Our target was a Nereida protein annotated as polyketide cyclase / dehydrase and lipid transport: MLSTQEDISAPASFVFARLTDYDNLERLALRRGAKVTRSGQIGVGTTWSAEFRLRGKDRKLKGTLVEYVTDEKLGYEARIKGMEFSFSVELVALSRSRTRMVVSANAKAKTLTARVLLQSFKLARQRAQKRFANRVSDWAETIEDAYSGS

Our starting design was a minibinder of 66 residues: DDDDEDDELAIEGIIGGAFLPRASEILRKNPNISREDRRELLEAQKEYAEDFIRYLKRLLEKLEEQ

A model of the two together, with the target as the first chain:
């Protein structure tokens, strides 16, 4: 399990709106070379199918929005090759203009190969945690910049 | 970030370095695993071996930059 938090100088409603602007998020994925399609209305049960290239190979991802609490929480699940991932974002309003964003990621192995891979991941866990925290920090900064620039 | 690919490669290299010998041991010690599981493990081994070579090439490249 990876987990980190960032404090953002913006209201929870603004942060949540940025996190759920799926049209914009899908456009950003397209710019990075991913082919993304969405199914259903926005809400619990919305699914995404993404196709992208990673290290010279075509990869596929199917993700599902499984938790949606306005201004408070988002939960996603995804499956890739015998691995099930969960990803969650929780927002805690510290004040009218400050929000704590807590981001967590977890993986569950469903095949023998995935189990061996997850055991191998333990050797890289500290590096993965640092990278995860850095990506979340960058994400939080982008949201904060968007608020201060508006 | 220009270093995103390098950081990801480093993590994949470490994971692959652990995965390869463990997968080999499982294949050797468990001859009765299903043909499907055996195929999946071998395919994953091939993929991570390729990634591990890329990781080593990157490390050698960084050494040359010093």
């Amino acid at each position: 399990m990876l987990s980190t938090q960032e404090d953002i100088s913006a209201p929870a409603s603004f942060v949540f709106a940025r996190l759920t602007d799926y049209d914009n998020l899908e456009r950003l994925a397209l710019r990075r070379g991913a082919k993304v399609t969405r199914s259903g209305q926005i809400g619990v049960g919305t699914t995404w199918s993404a196709e992208f290239r990673l290290r010279g190979k075509d990869r596929k991802l199917k993700g599902t929005l499984v938790e949606y609490v306005t201004d408070e929480k988002l939960g996603y699940e995804a499956r890739i090759k015998g691995m099930e991932f969960s990803f969650s974002v929780e927002l805690v309003a510290l004040s009218r203009s400050r929000t704590r964003m807590v981001v967590s990621a977890n993986a569950k192995a469903k095949t023998l190969t995935a189990r061996v891979l997850l055991q191998s991941f333990k050797l890289a866990r500290q590096r993965a945690q640092k990278r995860f925290a850095n990506r979340v920090s960058d994400w939080a900064e982008t949201i904060e910049d968007a608020y201060s620039g508006s | 970030d220009d270093d995103d690919e390098d950081d990801e490669l480093a993590i994949e290299g470490i994971i692959g370095g652990a995965f390869l010998p463990r997968a080999s041991e499982i294949l050797r010690k468990n001859p009765n695993i299903s043909r499907e599981d055996r195929r999946e493990l071998l395919e994953a081994q091939k993929e991570y071996a390729e990634d591990f070579i890329r990781y080593l090439k990157r490390l050698l490249e960084k050494l040359e930059e010093q």

The site had two kinds of surface. Along a helical stretch, target Thr113, Val116, Leu117, Ser120, Phe121 and Ala124 offered uncharged packing, mostly to the binder's first helix. Target Arg55, Lys57, Arg131 and Arg135 offered positive charge to acidic residues on both binder helices. All structures and outcomes here were computed, with no affinity measured. Each variant was made from, and compared with, the best design so far, the baseline.

We began with Leu41Phe, predicted to be a better binder. On the binder's second helix, leucine had touched only target Thr113, while the larger ring also reached Leu112 and Val116. That wider hydrophobic contact probably helped, and the substitution was kept.

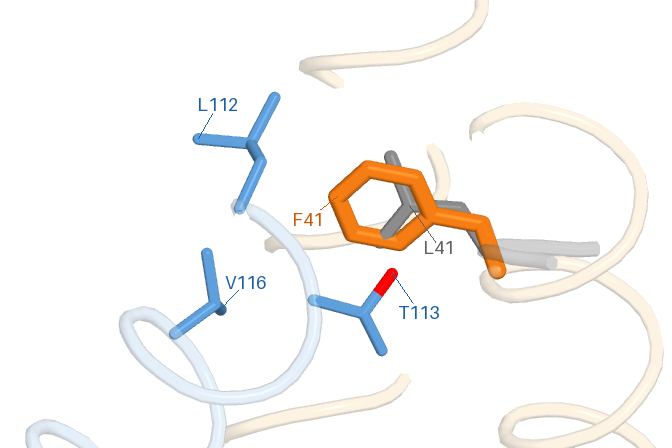
Leu41Phe, with the old side chain gray, the new one orange, and target Leu112, Thr113 and Val116 blue. Each close-up shows one of several predicted models, with close polar atoms joined by dashes; some don't hold up in repeat predictions, and the text doesn't count them.

With Ala10Pro and Asp51Lys, the modelled complex seemed far more loosely bound. Binder Ala10 had only grazed target Arg127, and binder Asp51 had no steady partner in this baseline. No reliable pose emerged; proline may have disrupted the first helix, or lysine may have been repelled by the basic site.

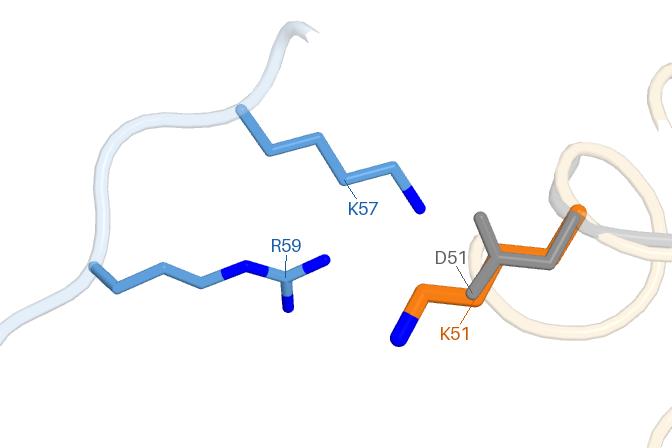
Asp51Lys laid onto the earlier pose, near target Lys57 and Arg59.

With Asp7Tyr and Phe19Tyr in place, the binder was predicted to fall far short of the baseline. On its first helix, Asp7 had brushed target Arg131, while Phe19 had nestled against target Thr113, Val116 and Leu117, with a backbone hydrogen bond to Ser120. An added hydroxyl might fit poorly there, but either substitution could have been responsible.

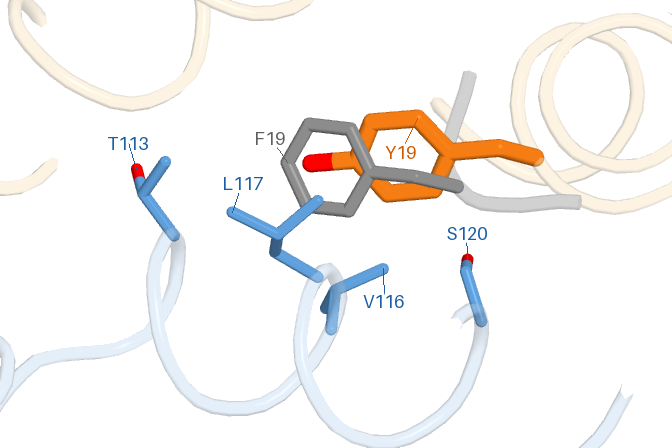
Phe19Tyr with target Thr113, Val116, Leu117 and Ser120.

Predicted affinity after Ile11Glu, Phe41Leu and Glu50Lys stood far below the baseline's. Binder Ile11 had rested against target Arg127, Ala128 and Arg131, and binder Glu50 had paired with target Lys57. The variant put charge into a packing position, removed the new ring and reversed a salt-bridging charge, so the causes could not be separated.

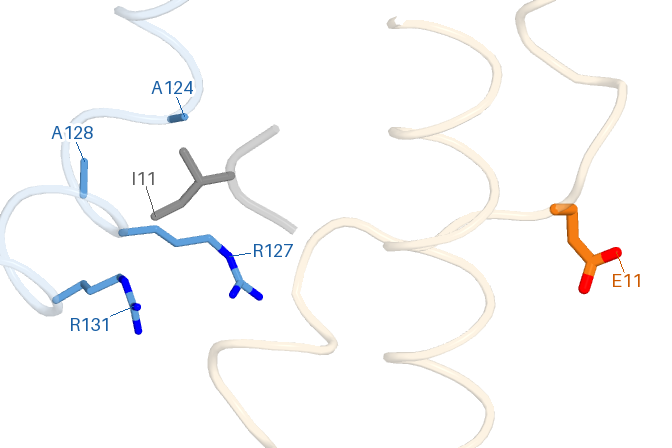
Ile11Glu laid onto the earlier pose, near target Ala124, Arg127, Ala128 and Arg131.

Asp7Asn with Phe19Trp amounted to a large predicted setback. The binder lost a charge at the edge of target Arg131, and tryptophan may have been too bulky for phenylalanine's place beside target Val116 and Leu117. Without a dependable pose, that remained conjecture.

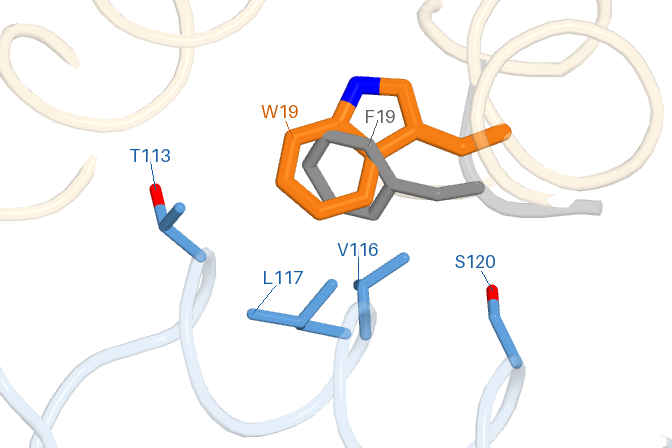
Phe19Trp with target Thr113, Val116, Leu117 and Ser120.

Next came Ala18Ser, computed to be a far worse binder. Alanine, on the first helix, had sat against target Ser120. Serine adds just one oxygen, but it favors helices less and is costlier to bury, and either property could explain the loss.

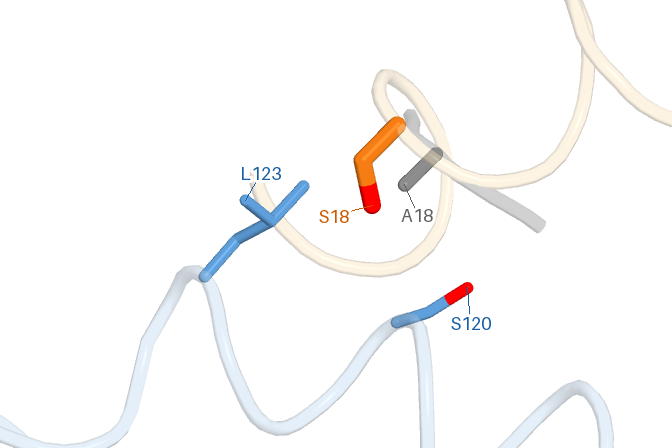
Ala18Ser beside target Ser120 and Leu123.

With Leu9Ile and Asp51Glu, the predicted complex looked much looser. Binder Leu9 had scarcely reached target Arg55, and binder Asp51 had no consistent contact, so the contacts did not explain this result. The baseline still carried only Leu41Phe.

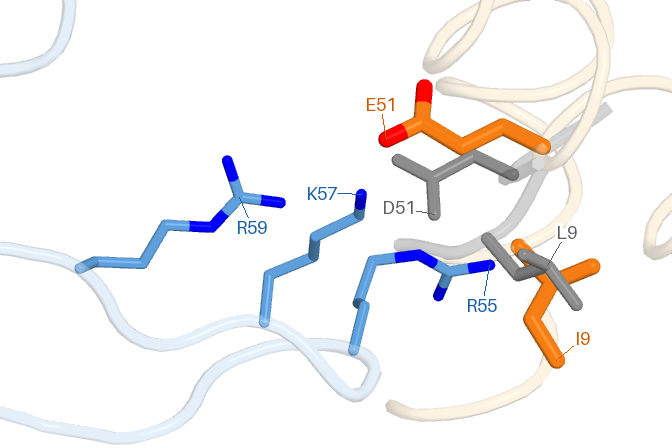
Leu9Ile and Asp51Glu with target Arg55, Lys57 and Arg59.

With Glu8Asp in place, the binder was predicted to outperform the baseline, and replaced it. The shorter acid on the first helix kept its salt bridge to target Arg131 but stopped packing against it, and binder Arg54 lost its contact with target Arg55. Separating those two positive charges may have helped.

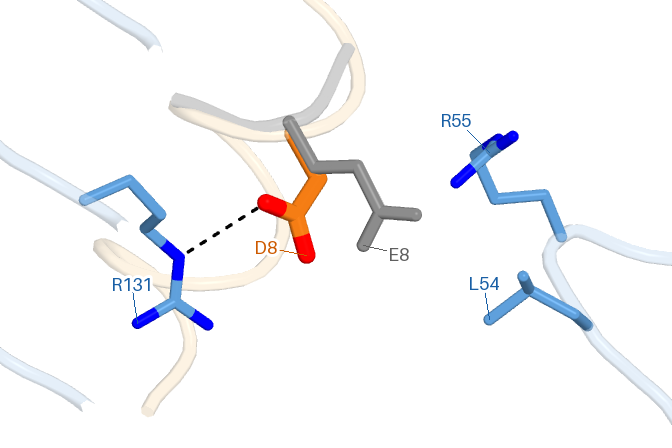
Glu8Asp with target Leu54, Arg55 and Arg131.

Computed affinity after Asp4Glu and Gln45Met fell below the baseline's. At the start of the first helix, glutamate preserved aspartate's packing and salt bridge with target Arg131 but approached target Asp138, a possible source of repulsion. Binder position 45 made no lasting contact before or after.

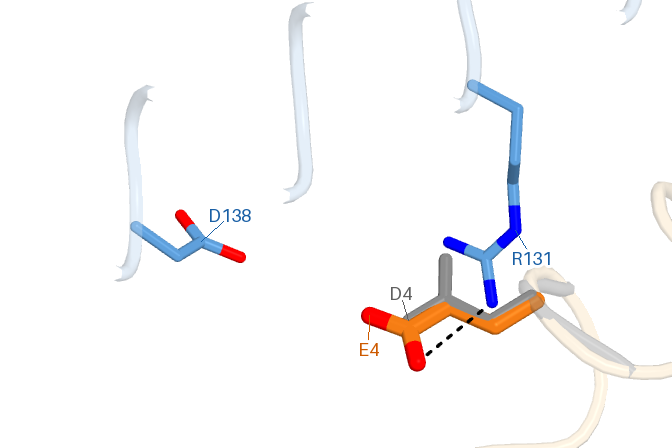
Asp4Glu with target Arg131 and Asp138.

The prediction for Ala44Gly was a large setback. This second-helix alanine had only skimmed target Thr113, leaving little direct contact to lose. More plausibly, flexible glycine destabilized the helix.

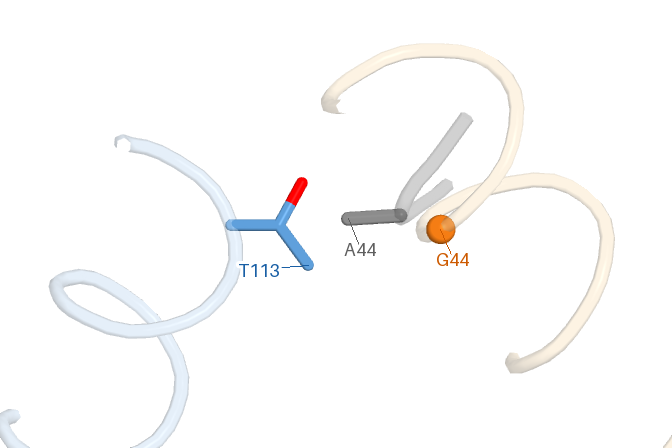
Ala44Gly beside target Thr113.

Then came Leu9Val, Phe19Arg and Tyr48Leu, together predicted to bind far worse. Binder Leu9 had been peripheral, but binder Phe19 and Tyr48 had both leaned on target Leu117. Replacing both rings, one with a charged side chain, probably suited that hydrophobic patch poorly.

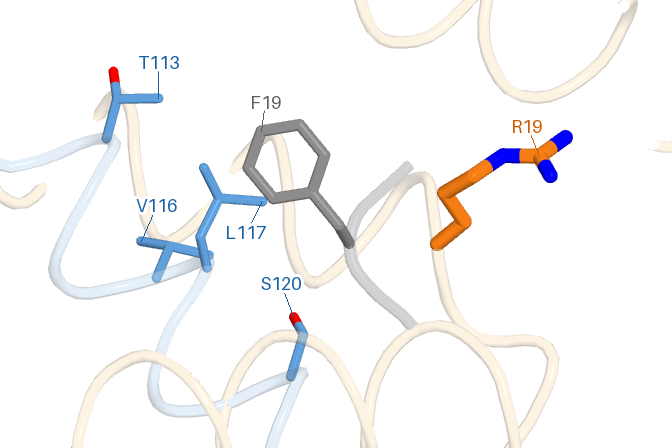
Phe19Arg laid onto the earlier pose, near target Thr113, Val116, Leu117 and Ser120.

With Ile15Leu, the modelled complex seemed far less tightly bound. Isoleucine, midway along the first helix, had met target Phe121, whereas the variant could not be placed reliably. The two side chains are the same size, which suggested that shape, perhaps branching next to the backbone, mattered here.

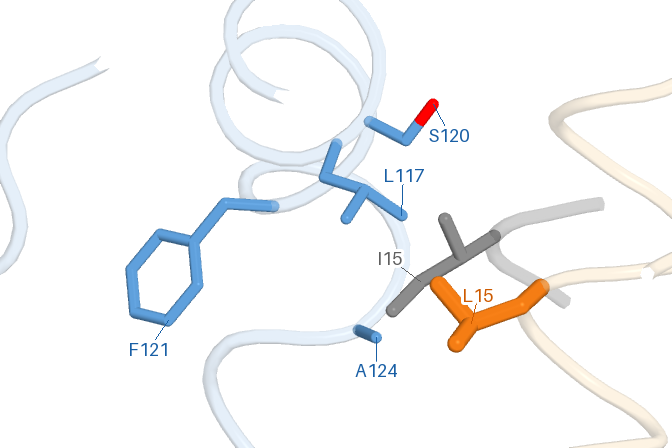
Ile15Leu with target Leu117, Ser120, Phe121 and Ala124.

With Ile15Thr and Tyr48Ala in place, the binder beat the baseline in the predictions, and both were carried forward. Threonine, branched like isoleucine, kept target Phe121 and added Ser120, while alanine gave up tyrosine's contact with target Leu117. Elsewhere, binder Asp8 gained packing and a salt bridge with target Arg55, and binder Ala10 settled against target Arg127. The smaller side chains may together have let the first helix seat differently.

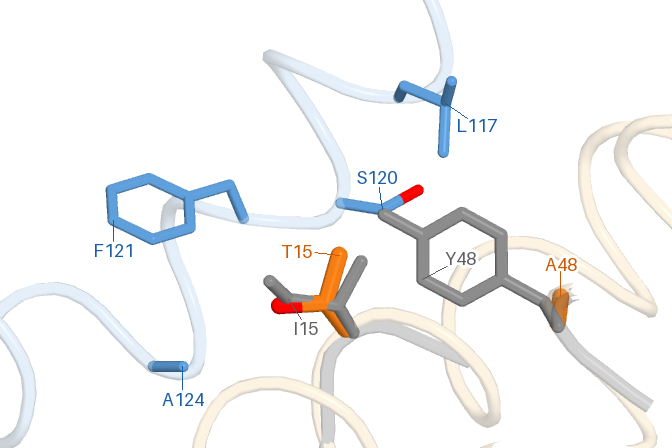
Ile15Thr and Tyr48Ala with target Leu117, Ser120, Phe121 and Ala124.

Expected affinity after Glu12Pro stood far below the baseline's. The glutamate had formed salt bridges with target Arg55 and Arg59. Proline removed that charge and, lacking a backbone amide hydrogen, probably distorted the first helix too.

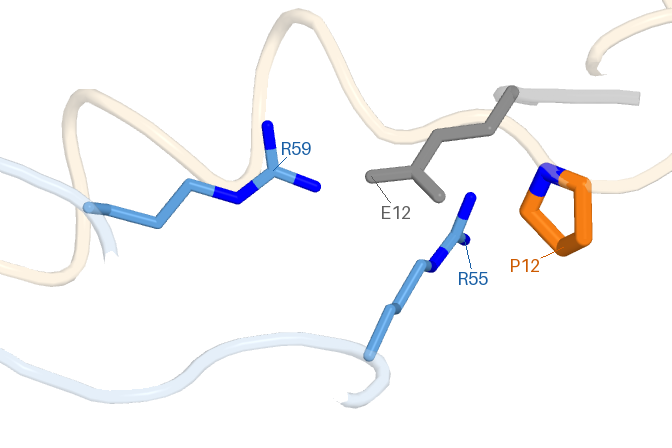
Glu12Pro with target Arg55 and Arg59.

Asp4Glu with Phe41Leu came out as a neutral change in the predictions. Glutamate again held target Arg131 while nearing Asp138. Leucine retained only target Thr113, but binder Ile26 picked up target Leu112, perhaps compensating for the missing ring. The baseline stayed as it was.

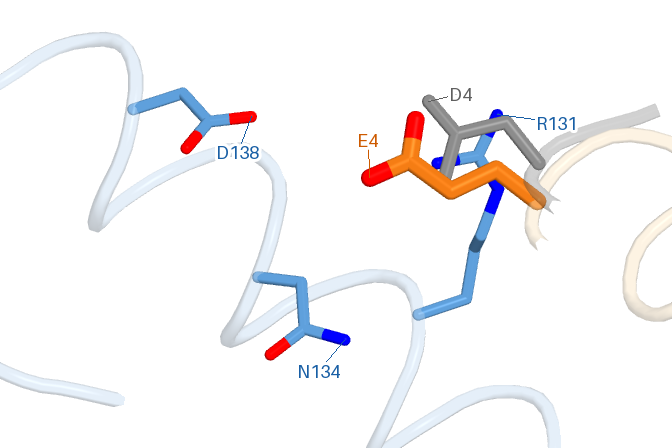
Asp4Glu with target Arg131, Asn134 and Asp138.

Phe19His, Glu40Asn and Glu47Asp followed, giving a far worse predicted binder. Histidine made the ring facing target Val116 and Leu117 smaller and more polar. On the second helix, Glu40 had hydrogen-bonded to target Thr111, which asparagine might not reach, while Glu47 had hardly met target Lys57. No single substitution could be blamed.

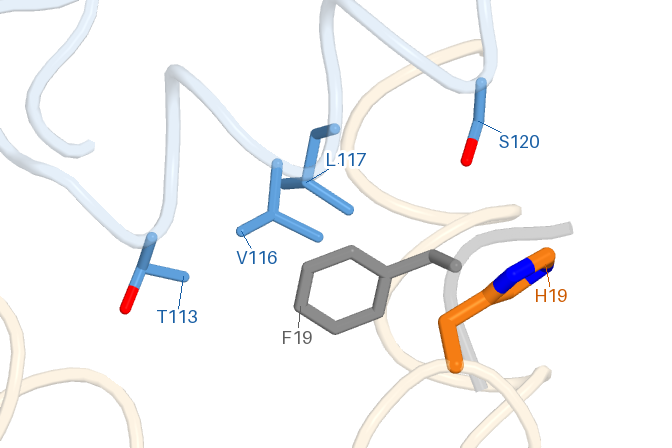
Phe19His with target Thr113, Val116, Leu117 and Ser120.

With Phe19Leu in place, the binder was predicted to trail the baseline by a wide margin. Here position 19 changed alone. Leucine is also hydrophobic, so the contact with target Thr113, Val116 and Leu117 apparently depended on phenylalanine's size and flat shape.

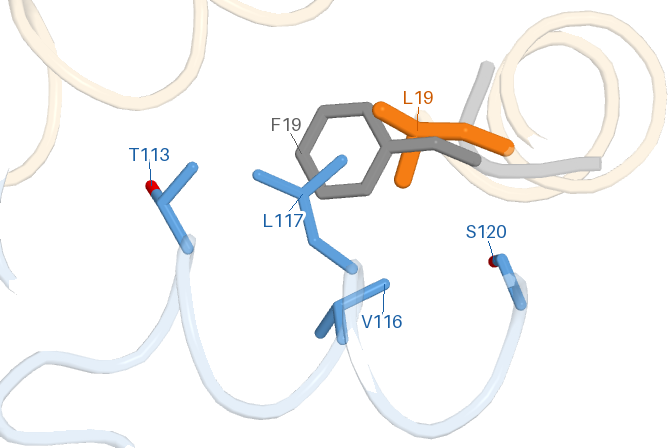
Phe19Leu with target Thr113, Val116, Leu117 and Ser120.

Predicted affinity after Asp1Ser, Asp7Glu and Phe41Leu rose above the baseline's, and all three were kept. Binder position 1 had no steady partner either way. Where Asp7 had only brushed target Arg127 and Arg131, the longer glutamate lay against both and formed a salt bridge with Arg127. Binder Leu41 gave up target Leu112 and Val116 but made a backbone hydrogen bond to Thr113. Binder Ile26 again reached target Leu112, while binder Asp4 lost a backbone hydrogen bond to target Arg131. The new salt bridge plausibly contributed, though it was never tested alone.

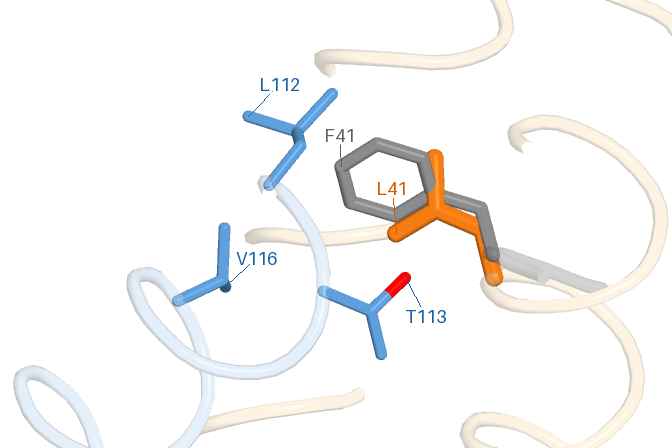
Phe41Leu with target Leu112, Thr113 and Val116.

For Asp4Glu alone, the computed verdict was neutral, and it was not adopted. Glutamate still touched target Arg131, but lost the salt bridge and neared target Asp138. That tolerance hinted that Gln45Met had contributed to the earlier setback, although the baseline had since changed.

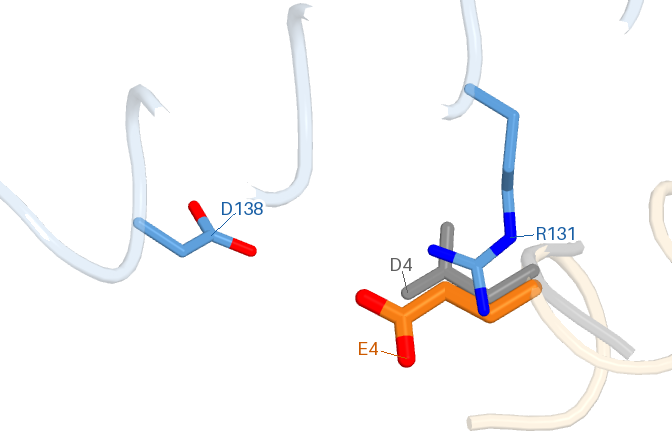
Asp4Glu beside target Arg131 and Asp138.

The best design overall thus carried Asp1Ser, Asp7Glu, Glu8Asp, Ile15Thr and Tyr48Ala, with leucine restored at position 41. It was predicted to be far better than the start, and its interface was modelled with confidence.

Its sequence was: SDDDEDEDLAIEGITGGAFLPRASEILRKNPNISREDRRELLEAQKEAAEDFIRYLKRLLEKLEEQ

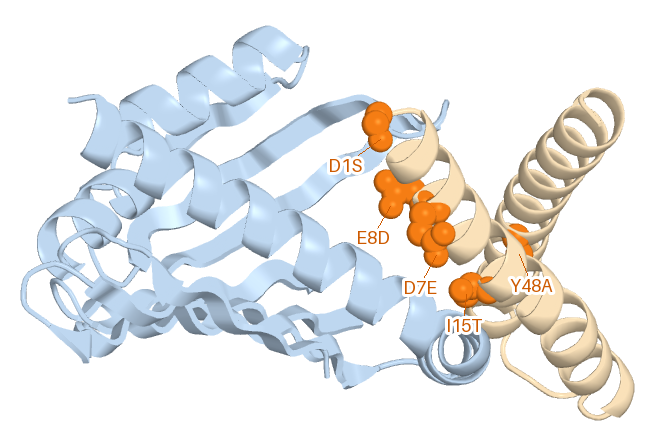
The final complex, with the target pale blue, the binder pale orange and side chains that differ from the start as orange spheres.

So what did this target want? The predictions favored a closely fitted helical face, with binder Ile11 and Ile14 against target Ala124 and Arg127, a small alanine at 18 against target Ser120, and phenylalanine at 19 over target Thr113, Val116 and Leu117. Position 15 accepted side chains branched next to the backbone: isoleucine or, better, threonine paired with alanine at 48. On the second helix, Glu40 met target Thr111, and either leucine or phenylalanine at 41 covered target Thr113, the ring's advantage apparently depending on its surroundings.

Around that core, the predictions favored acids, with binder Asp4, Glu7, Asp8 and Glu12 engaging the target's arginines, and binder Glu50 and Asp51 engaging target Lys57. Their preferred length seemed to vary by position. The results argued against proline or glycine within the helices, against replacing binder Phe19, and against assuming that a conservative substitution, such as Ile15Leu or Ala18Ser, would be harmless.